Target, a DUF2987 domain-containing protein from a Gammaproteobacteria bacterium: MLVIVAAQSTASEGREIEYEEINTVQSAVSQSKSPLIDGRFKLEILSKEISYDEIKIWIVEGDQILKEILIDTTNGRIKLPLFEEARAKQLALRLNQDKEALVLNFNAHIKSPSSTEMPYRDLFFLIEDINKVTKKLAGAMYLFAPKMRSLKFRFDQPATIEIPANKKKYLYETDTDLVIEVKSSSRLMKENPSVNFSVIPISIVAID

Starting nanobody, numbered sequentially rather than by an antibody scheme: EVQLVESGGGLVQAGGSLRLSCVASGISLNLPYMAWYRQPPGNERDWVATILFDIISYADSVKGRFTVSRDNAKNTLYLQMNSLEPEDTATYYCWDGLRKIWGQGTLVTVSS

Predicted complex (target, then binder):
């Protein structure tokens, strides 16, 4: 059919990406416990001669097309399914564009909270999540990788973070750069108190 | 076949600056986990900096002097090295964490 002809044509002129690479990065992020981590695949167009409307992407097994992947033509985002490891080794992502035309990006995005109040665990699992992703991707080199221990919150105005724990209310205020850094506490992870922001932070990152 | 090629090394006076590049070729998926390492003459390879997605971390010895950046469109990782000291003399390597490959290195020599 038309899709099969396009896929075979792009196999000679386009390219394939081993699905194992895709599966590895997605699997590393998908095991995250924090609701704030979001793994995103995005197509970055390098050639001025094409647009997202012209790009076709399929999951294939050899010459067999298993599924067409839809592209959000406004931003180039795509959603790719996660497979069992052995299955992913049999698959490829086939594109009708060559490697000089575009690059597939994967990034783990830390979303801003949707509320000024959230559980300590939902927030501070980010540290464990990022360290686990690092361990999965670094393999043996993890011995030399930094381990995240704190969260850095950036605000667009002076702000506070309040953590009313059982024995003490912790209060943090932005510095002159509108930043608050909070070290993870195993005691607070167990207690799971509320974390209260005076305003929602514009970004959150894990730091060592 | 994926390859990493470092460039930008050379001889520089103490207090000077250099910008290293690491160009990745043969890749189809971007560079989600990259790192810079260095190997001083006669010593073991030391970690310098890591970029995991948008998270950048530095060894204490280079914080405030070195800056990592990335250009995904060019598949290139950069290391801006300022206020160089003789102790920064080393062969600098980039490493791709997803694919577990090293570049061949670029030599930086900082003279007193």
């Amino acid at each position: 059919m038309l899709v099969i002809v396009a896929a075979q044509s792009t196999a000679s002129e386009g390219r394939e990406i081993e699905y194992e690479e895709i599966n590895t990065v997605q699997s590393a992020v998908s095991q995250s416990k924090s609701p704030l981590i979001d793994g995103r695949f995005k197509l970055e167009i390098l050639s001025k001669e094409i647009s997202y409307d012209e790009i076709k992407i399929w999951i294939v097994e050899g010459d067999q097309i298993l599924k067409e992947i839809l592209i959000d033509t406004t931003n180039g985002r795509i959603k790719l399914p996660l497979f069992e490891e052995a299955r992913a080794k049999q698959l490829a992502l086939r594109l009708n564009q060559d490697k000089e035309a575009l690059v597939l990006n994967f990034n783990a995005h830390i979303k801003s909270p949707s509320s000024t109040e959230m559980p300590y665990r939902d927030l501070f699992f980010l540290i464990e999540d990022i360290n686990k992703v690092t361990k999965k991707l670094a393999g043996a080199m993890y011995l030399f990788a930094p381990k995240m221990r704190s969260l850095k919150f950036r605000f667009d105005q002076p702000a506070t973070i309040e953590i009313p724990a059982n024995k003490k209310k912790y209060l943090y205020e932005t510095d002159t750069d509108l930043v608050i850094e909070v070290k993870s506490s195993s005691r607070l992870m167990k207690e799971n108190p509320s974390v209260n922001f005076s305003v929602i932070p514009i970004s959150i990152v894990a730091i060592d | 076949e994926v390859q990493l090629v470092e460039s930008g090394g050379g001889l520089v006076q103490a207090g000077g600056s250099l910008r290293l590049s690491c160009v990745a070729s043969g890749i189809s998926l971007n560079l989600p986990y990259m790192a810079w390492y260095r190997q001083p003459p006669g010593n073991e390879r030391d970690w310098v900096a890591t970029i995991l997605f948008d998270i950048i971390s530095y060894a204490d010895s280079v914080k405030g002097r070195f800056t990592v950046s990335r250009d995904n469109a060019k598949n290139t990782l950069y290391l801006q090295m300022n206020s160089l000291e003789p102790e920064d003399t080393a062969t600098y390597y980039c490493w791709d964490g997803l694919r577990k490959i090293w570049g061949q290195g670029t030599l930086v020599t900082v003279s007193s």

All structures were computer models, and the effects on binding were predicted from them rather than measured.

## Mutant 1: L52A

Predicted binding strength for the L52A mutant was lower than for the starting design, which remained the incumbent. In CDR2, L52 had rested against the target's helical residues V133 and T134, whereas alanine only grazed T134. Binder F53 picked up target L137, but binder N30 lost its hydrogen bond to target N105. A methyl group was probably too small to cover this part of the helix.

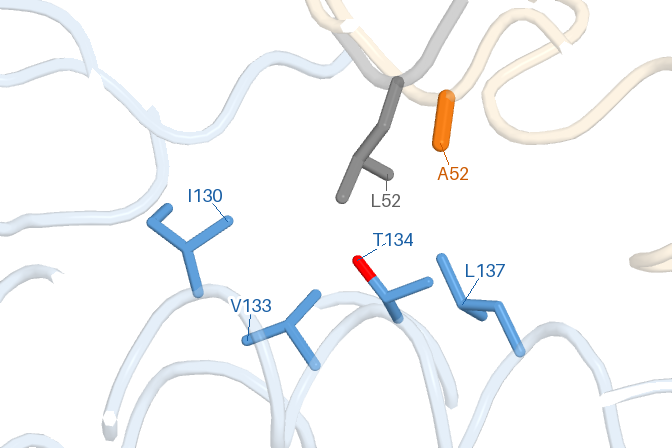
The L52A site, with the old side chain in gray, the new one in orange, and target residues I130, V133, T134 and L137 in blue. Throughout, dashed lines are the polar contacts of just the one model drawn; a bond that most other predictions lack is treated as absent in the text.

## Mutant 2: L29F

With L29F, the nanobody was predicted to bind about as before. In CDR1, L29 lay among target E21, V25, F41 and L104, a largely hydrophobic site between a helix and strands. Phenylalanine kept these partners and also reached target F106. The site apparently accommodated a larger nonpolar group without rewarding it, and leucine was retained.

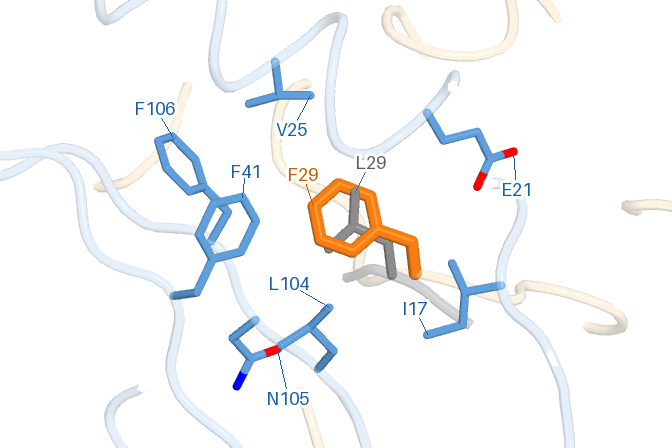
The L29F site with target residues E21, V25, F41, L104 and F106.

## Mutant 3: N30G

The N30G change appeared to help predicted binding greatly. In CDR1, N30 had packed against target N105 and hydrogen-bonded to both that residue and the backbone of F106. Glycine gave up these interactions but preserved the main-chain hydrogen bond to target L104. Binder L29 now reached target N105, while binder L52 eased away from target T134.

Losing hydrogen bonds does not itself explain a gain. Glycine may have let the loop settle against the target strand with less strain, or avoided the cost of stripping water from an amide. The N30G mutant became the incumbent.

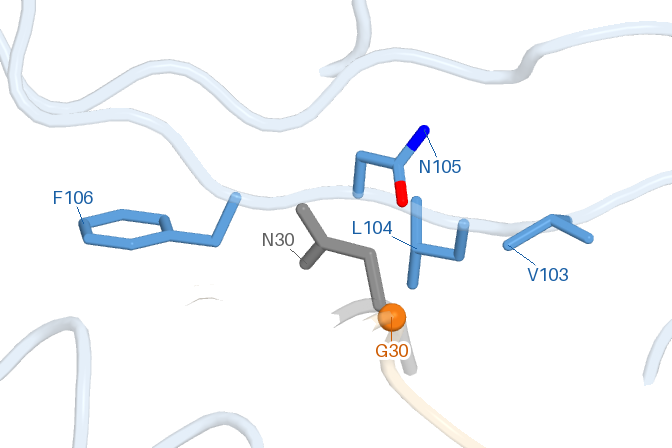
The N30G site with target residues V103, L104, N105 and F106.

## Mutant 4: S28L

The computed effect of S28L on binding, judged against the incumbent, was a large reduction. Serine at this CDR1 position had touched target I17. Leucine added target L95, K99 and L104, including a main-chain hydrogen bond to the last. However, binder L29 lost target V25 and N105, and binder Y33 lost target T134. The bulkier residue may have made its own contacts at the expense of its neighbor's fit, and serine was kept.

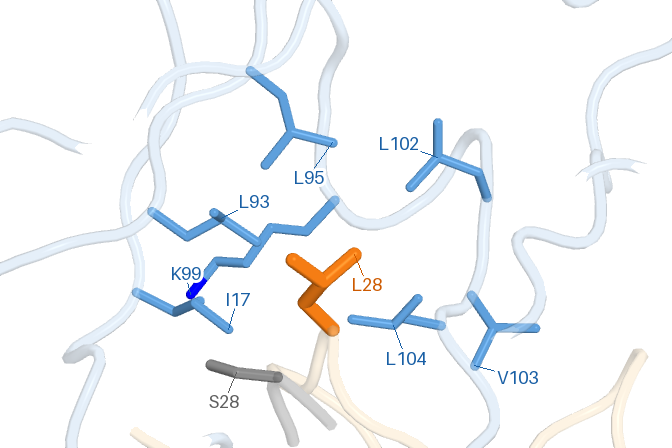
The S28L site with target residues I17, L95, K99 and L104.

## Mutant 5: L98F

Modelled binding strength for the L98F mutant fell far below the incumbent's. In CDR3, L98 had lain against E21 and V25 on a target helix, and phenylalanine extended this to T24 and L137. Binder L52 regained target T134, but binder L29 and W95 parted from target N105 and A138, respectively. The rigid ring may have shifted the surrounding interface. The mutation was not carried forward.

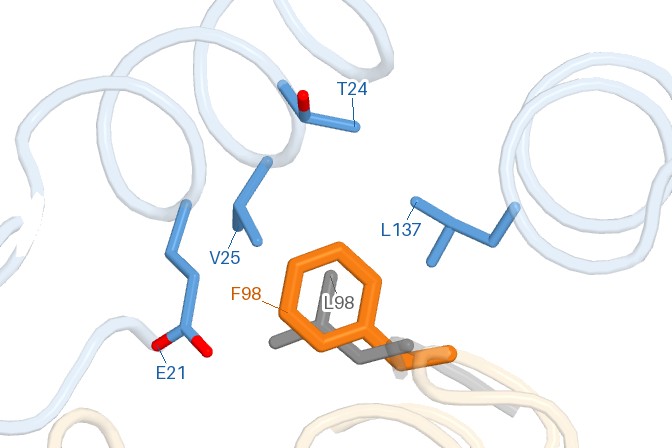
The L98F site with target residues E21, T24, V25 and L137.

## Mutant 6: Y33F

Carrying Y33F, the nanobody was expected to bind less readily than the incumbent. The CDR1 tyrosine had contacted T134, L137 and A138 along a target helix, and phenylalanine retained only L137 and A138. Because these side chains differ by just a hydroxyl, that group probably supplied useful reach or polarity beside the target's threonine. Tyrosine stayed.

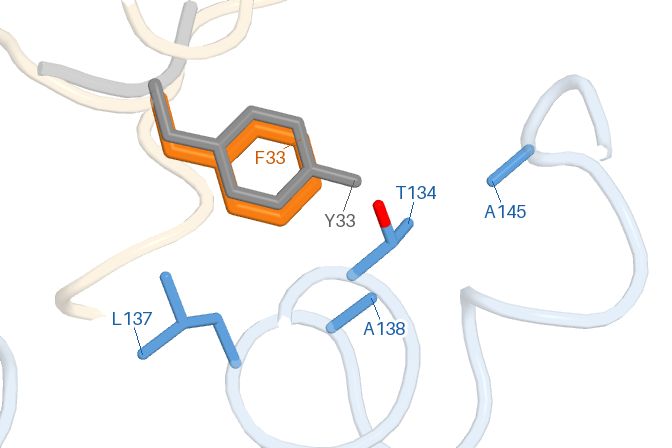
The Y33F site with target residues T134, L137, A138 and A145.

## Mutant 7: L98E

The L98E change seemed to hurt predicted binding severely and was not kept. The mutant could not be placed reliably on the target, so its contacts were unknown. Leucine had packed against target E21 and V25, and a glutamate there would presumably have faced both a like charge and a nonpolar surface. Together with L98F, this suggested a preference for a moderately sized hydrophobic residue.

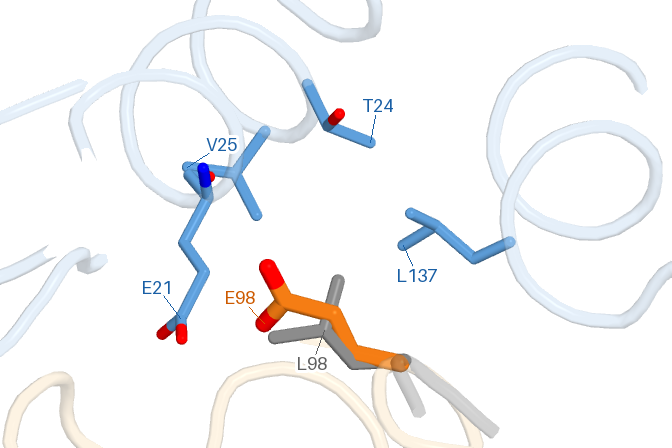
The L98E site with target residues E21, T24, V25 and L137.

## Mutant 8: I55E

Relative to the incumbent, the predicted effect of I55E was a reduction in binding. In CDR2, I55 had met the nonpolar target residues I130, V205 and A206. Glutamate stayed against V205 and hydrogen-bonded to the A206 backbone, but left I130. Binder L52 closed onto target V133 and T134, while binder Y33 lost T134. The hydrogen bond probably did not repay the cost of placing a charge on a hydrophobic patch, and isoleucine was retained.

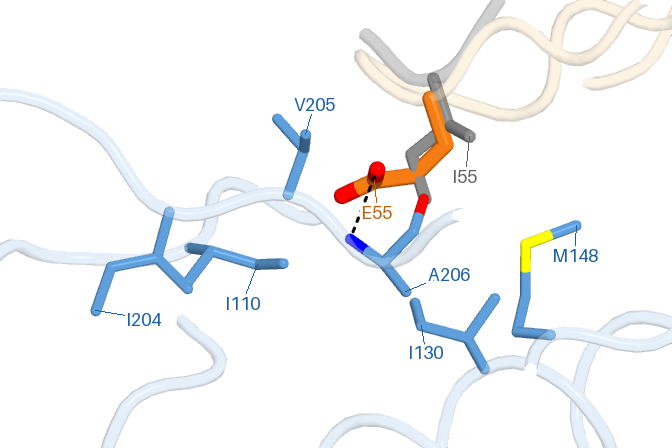
The I55E site with target residues I130, M148, V205 and A206.

## Mutant 9: F53M

Computed binding strength for the F53M mutant was much lower than for the incumbent. In CDR2, F53 had bridged the target's strand residues F106, N107 and A108 and its helical V133. Methionine held the strand but exchanged V133 for V29. Binder P32 and L52 gained target V25 and V133, respectively, while binder L29 lost target F41 and N105, and binder Y33 lost target T134. The flexible chain may have favored a different seating that disturbed CDR1. The incumbent was unchanged.

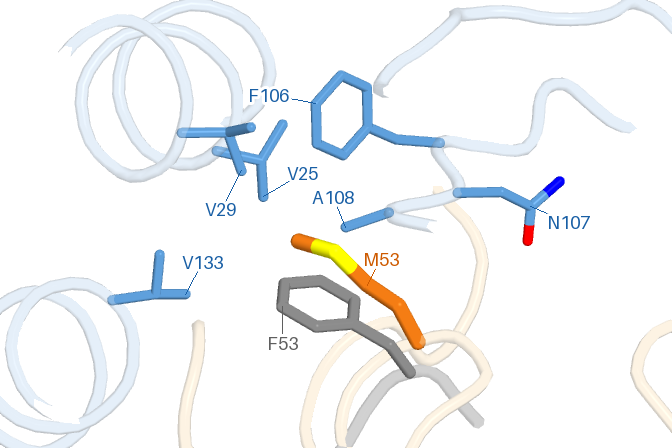
The F53M site with target residues V29, F106, N107, A108 and V133.

## Mutant 10: L29S

With L29S, the nanobody was predicted to bind far less readily than the incumbent. Serine hydrogen-bonded to target E21 but abandoned leucine's packing against E21, V25, F41, L104 and N105. The main-chain bond between binder G30 and target L104 also disappeared, and binder F53 traded target N107 for V25. Since phenylalanine had been tolerated, position 29 appeared to need hydrophobic bulk to anchor CDR1. Leucine remained.

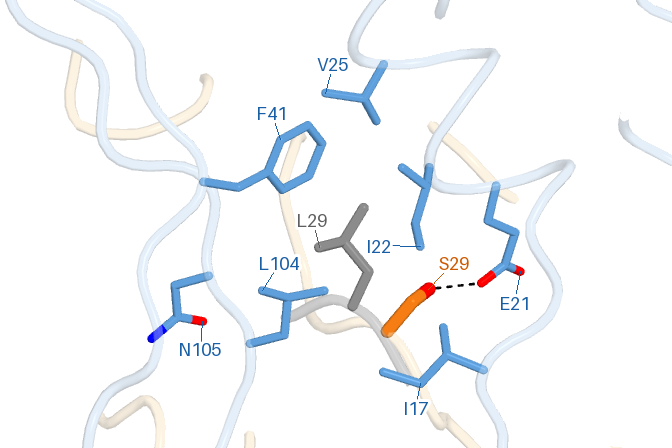
The L29S site with target residues E21, V25, F41, L104 and N105.

## Mutant 11: L52W

The L52W change appeared to hurt modelled binding greatly. In the incumbent, L52 only brushed target I130 and T134, whereas tryptophan pressed against I130, V133 and L137. Binder Y37 gained target F144, but binder D54 lost its hydrogen bond to target N107, possibly because the indole displaced CDR2. Alanine had also fared worse in the starting design, so an intermediate size seemed to suit this position, and leucine was kept.

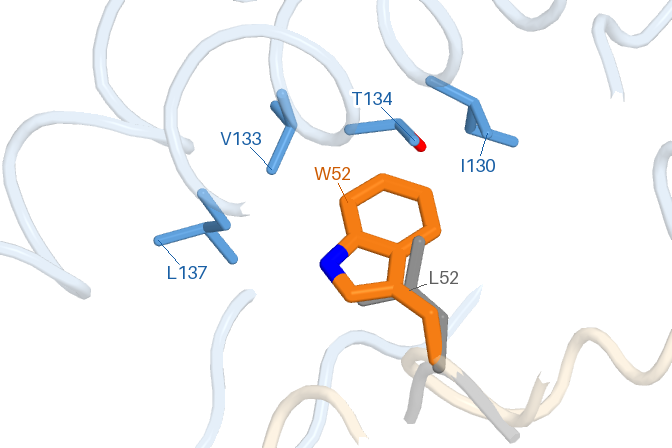
The L52W site with target residues I130, V133, T134 and L137.

## Mutant 12: G97I

Judged against the incumbent, the predicted effect of G97I was a large loss of binding. Glycine in CDR3 had made only glancing contact with target L137 and A138, and isoleucine packed against both. Meanwhile, binder Y33 lost target A138, and binder L29 lost target F41 and N105. The branched side chain may have crowded Y33 or restricted a loop shape available to glycine. The mutation was discarded.

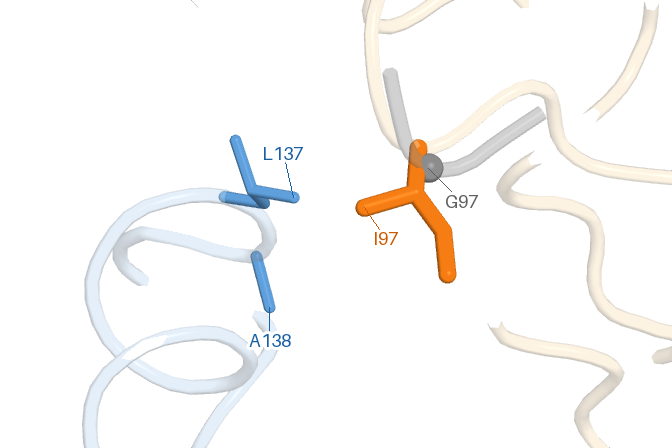
The G97I site with target residues L137 and A138.

## Mutant 13: R99K

Predicted binding strength for the R99K mutant was far lower than for the incumbent. Lysine preserved the salt bridge from this CDR3 position to target E21 and also packed against it, and binder N72 gained a hydrogen bond to target N105. Yet binder L29 lost target F41 and N105, and binder Y33 lost target T134. The local contacts did not explain the result, although arginine's longer reach may have allowed the charge pair without shifting CDR1. Arginine was retained.

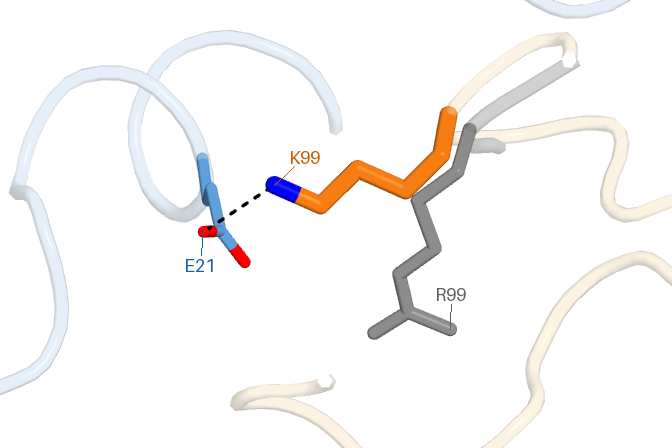
The R99K site with target residue E21.

## Mutant 14: K100H

Carrying K100H, the nanobody was expected to bind more readily than the incumbent. Histidine preserved the CDR3 lysine's hydrogen bond to the backbone of target L137 and added packing against A138. Binder R99 also came to rest against its salt-bridge partner, target E21. The compact ring probably suited the end of this helix by offering both a hydrogen-bond donor and a flat surface. N30G/K100H became the incumbent.

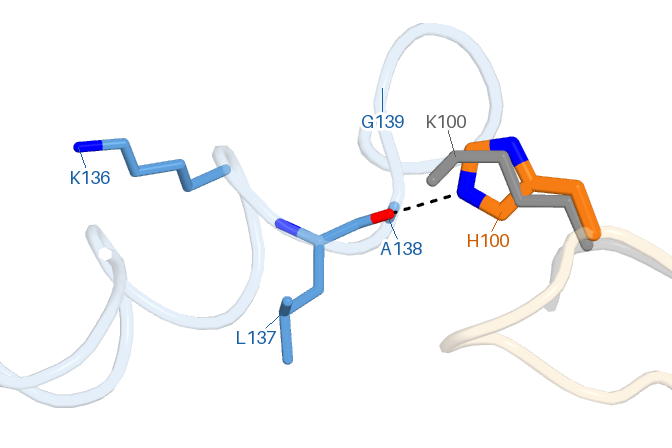
The K100H site with target residues K136, L137, A138 and G139.

## Mutant 15: F53S

The F53S change seemed to hurt predicted binding and was not adopted. Serine stayed against target N107 and A108, hydrogen-bonding to the former and to the backbone of the latter, but lost F106 and V133. Binder R99 also lost its packing against target E21. Like methionine, serine failed to reach V133, suggesting that the aromatic ring was valuable for spanning strand and helix.

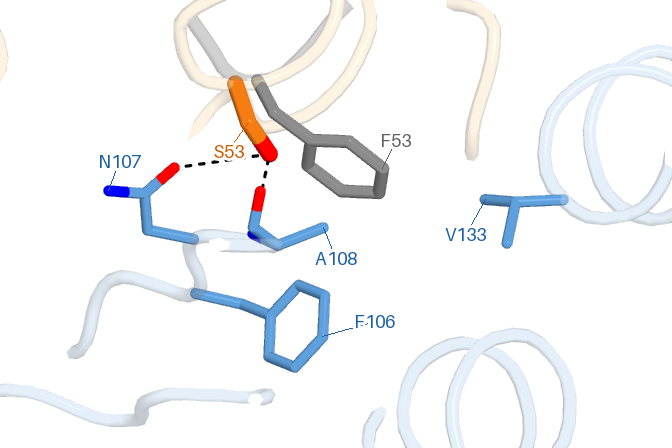
The F53S site with target residues F106, N107, A108 and V133.

## Final design and target preferences

The best design overall was N30G/K100H, which was predicted to bind far better than the starting nanobody and had a confidently modelled interface.

Final sequence: EVQLVESGGGLVQAGGSLRLSCVASGISLGLPYMAWYRQPPGNERDWVATILFDIISYADSVKGRFTVSRDNAKNTLYLQMNSLEPEDTATYYCWDGLRHIWGQGTLVTVSS

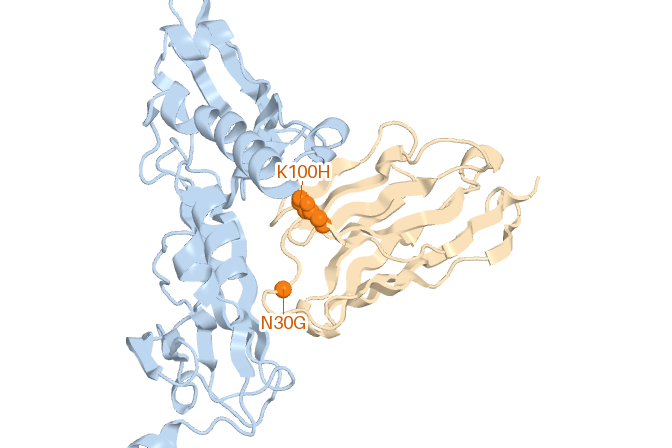
The final complex, with the target in pale blue, the binder in pale orange, and the N30G/K100H positions as orange spheres.

The predictions favored a largely hydrophobic interface with closely matched side-chain sizes. It rested on leucine or phenylalanine at binder position 29 against target V25, F41 and L104, and on phenylalanine at 53 between target F106 and V133. Medium-sized aliphatic residues were preferred at binder positions 52, 55 and 98, and tyrosine at 33. Binder Y37, W95 and W102 covered target M141, and binder W47, T50 and S57 met target P146, although none of these positions was varied.

Among the polar interactions, the models favored glycine at binder position 30 for main-chain pairing with target L104, arginine at 99 opposite target E21, and histidine at 100 beside target L137 and A138. They argued against added bulk at binder positions 28, 52, 97 and 98, negative charge at 55 and 98, small residues at 29, 52 and 53, and methionine at 53. Extra contacts at a mutated position tended to bring no predicted benefit when binder L29 or Y33 lost packing in exchange.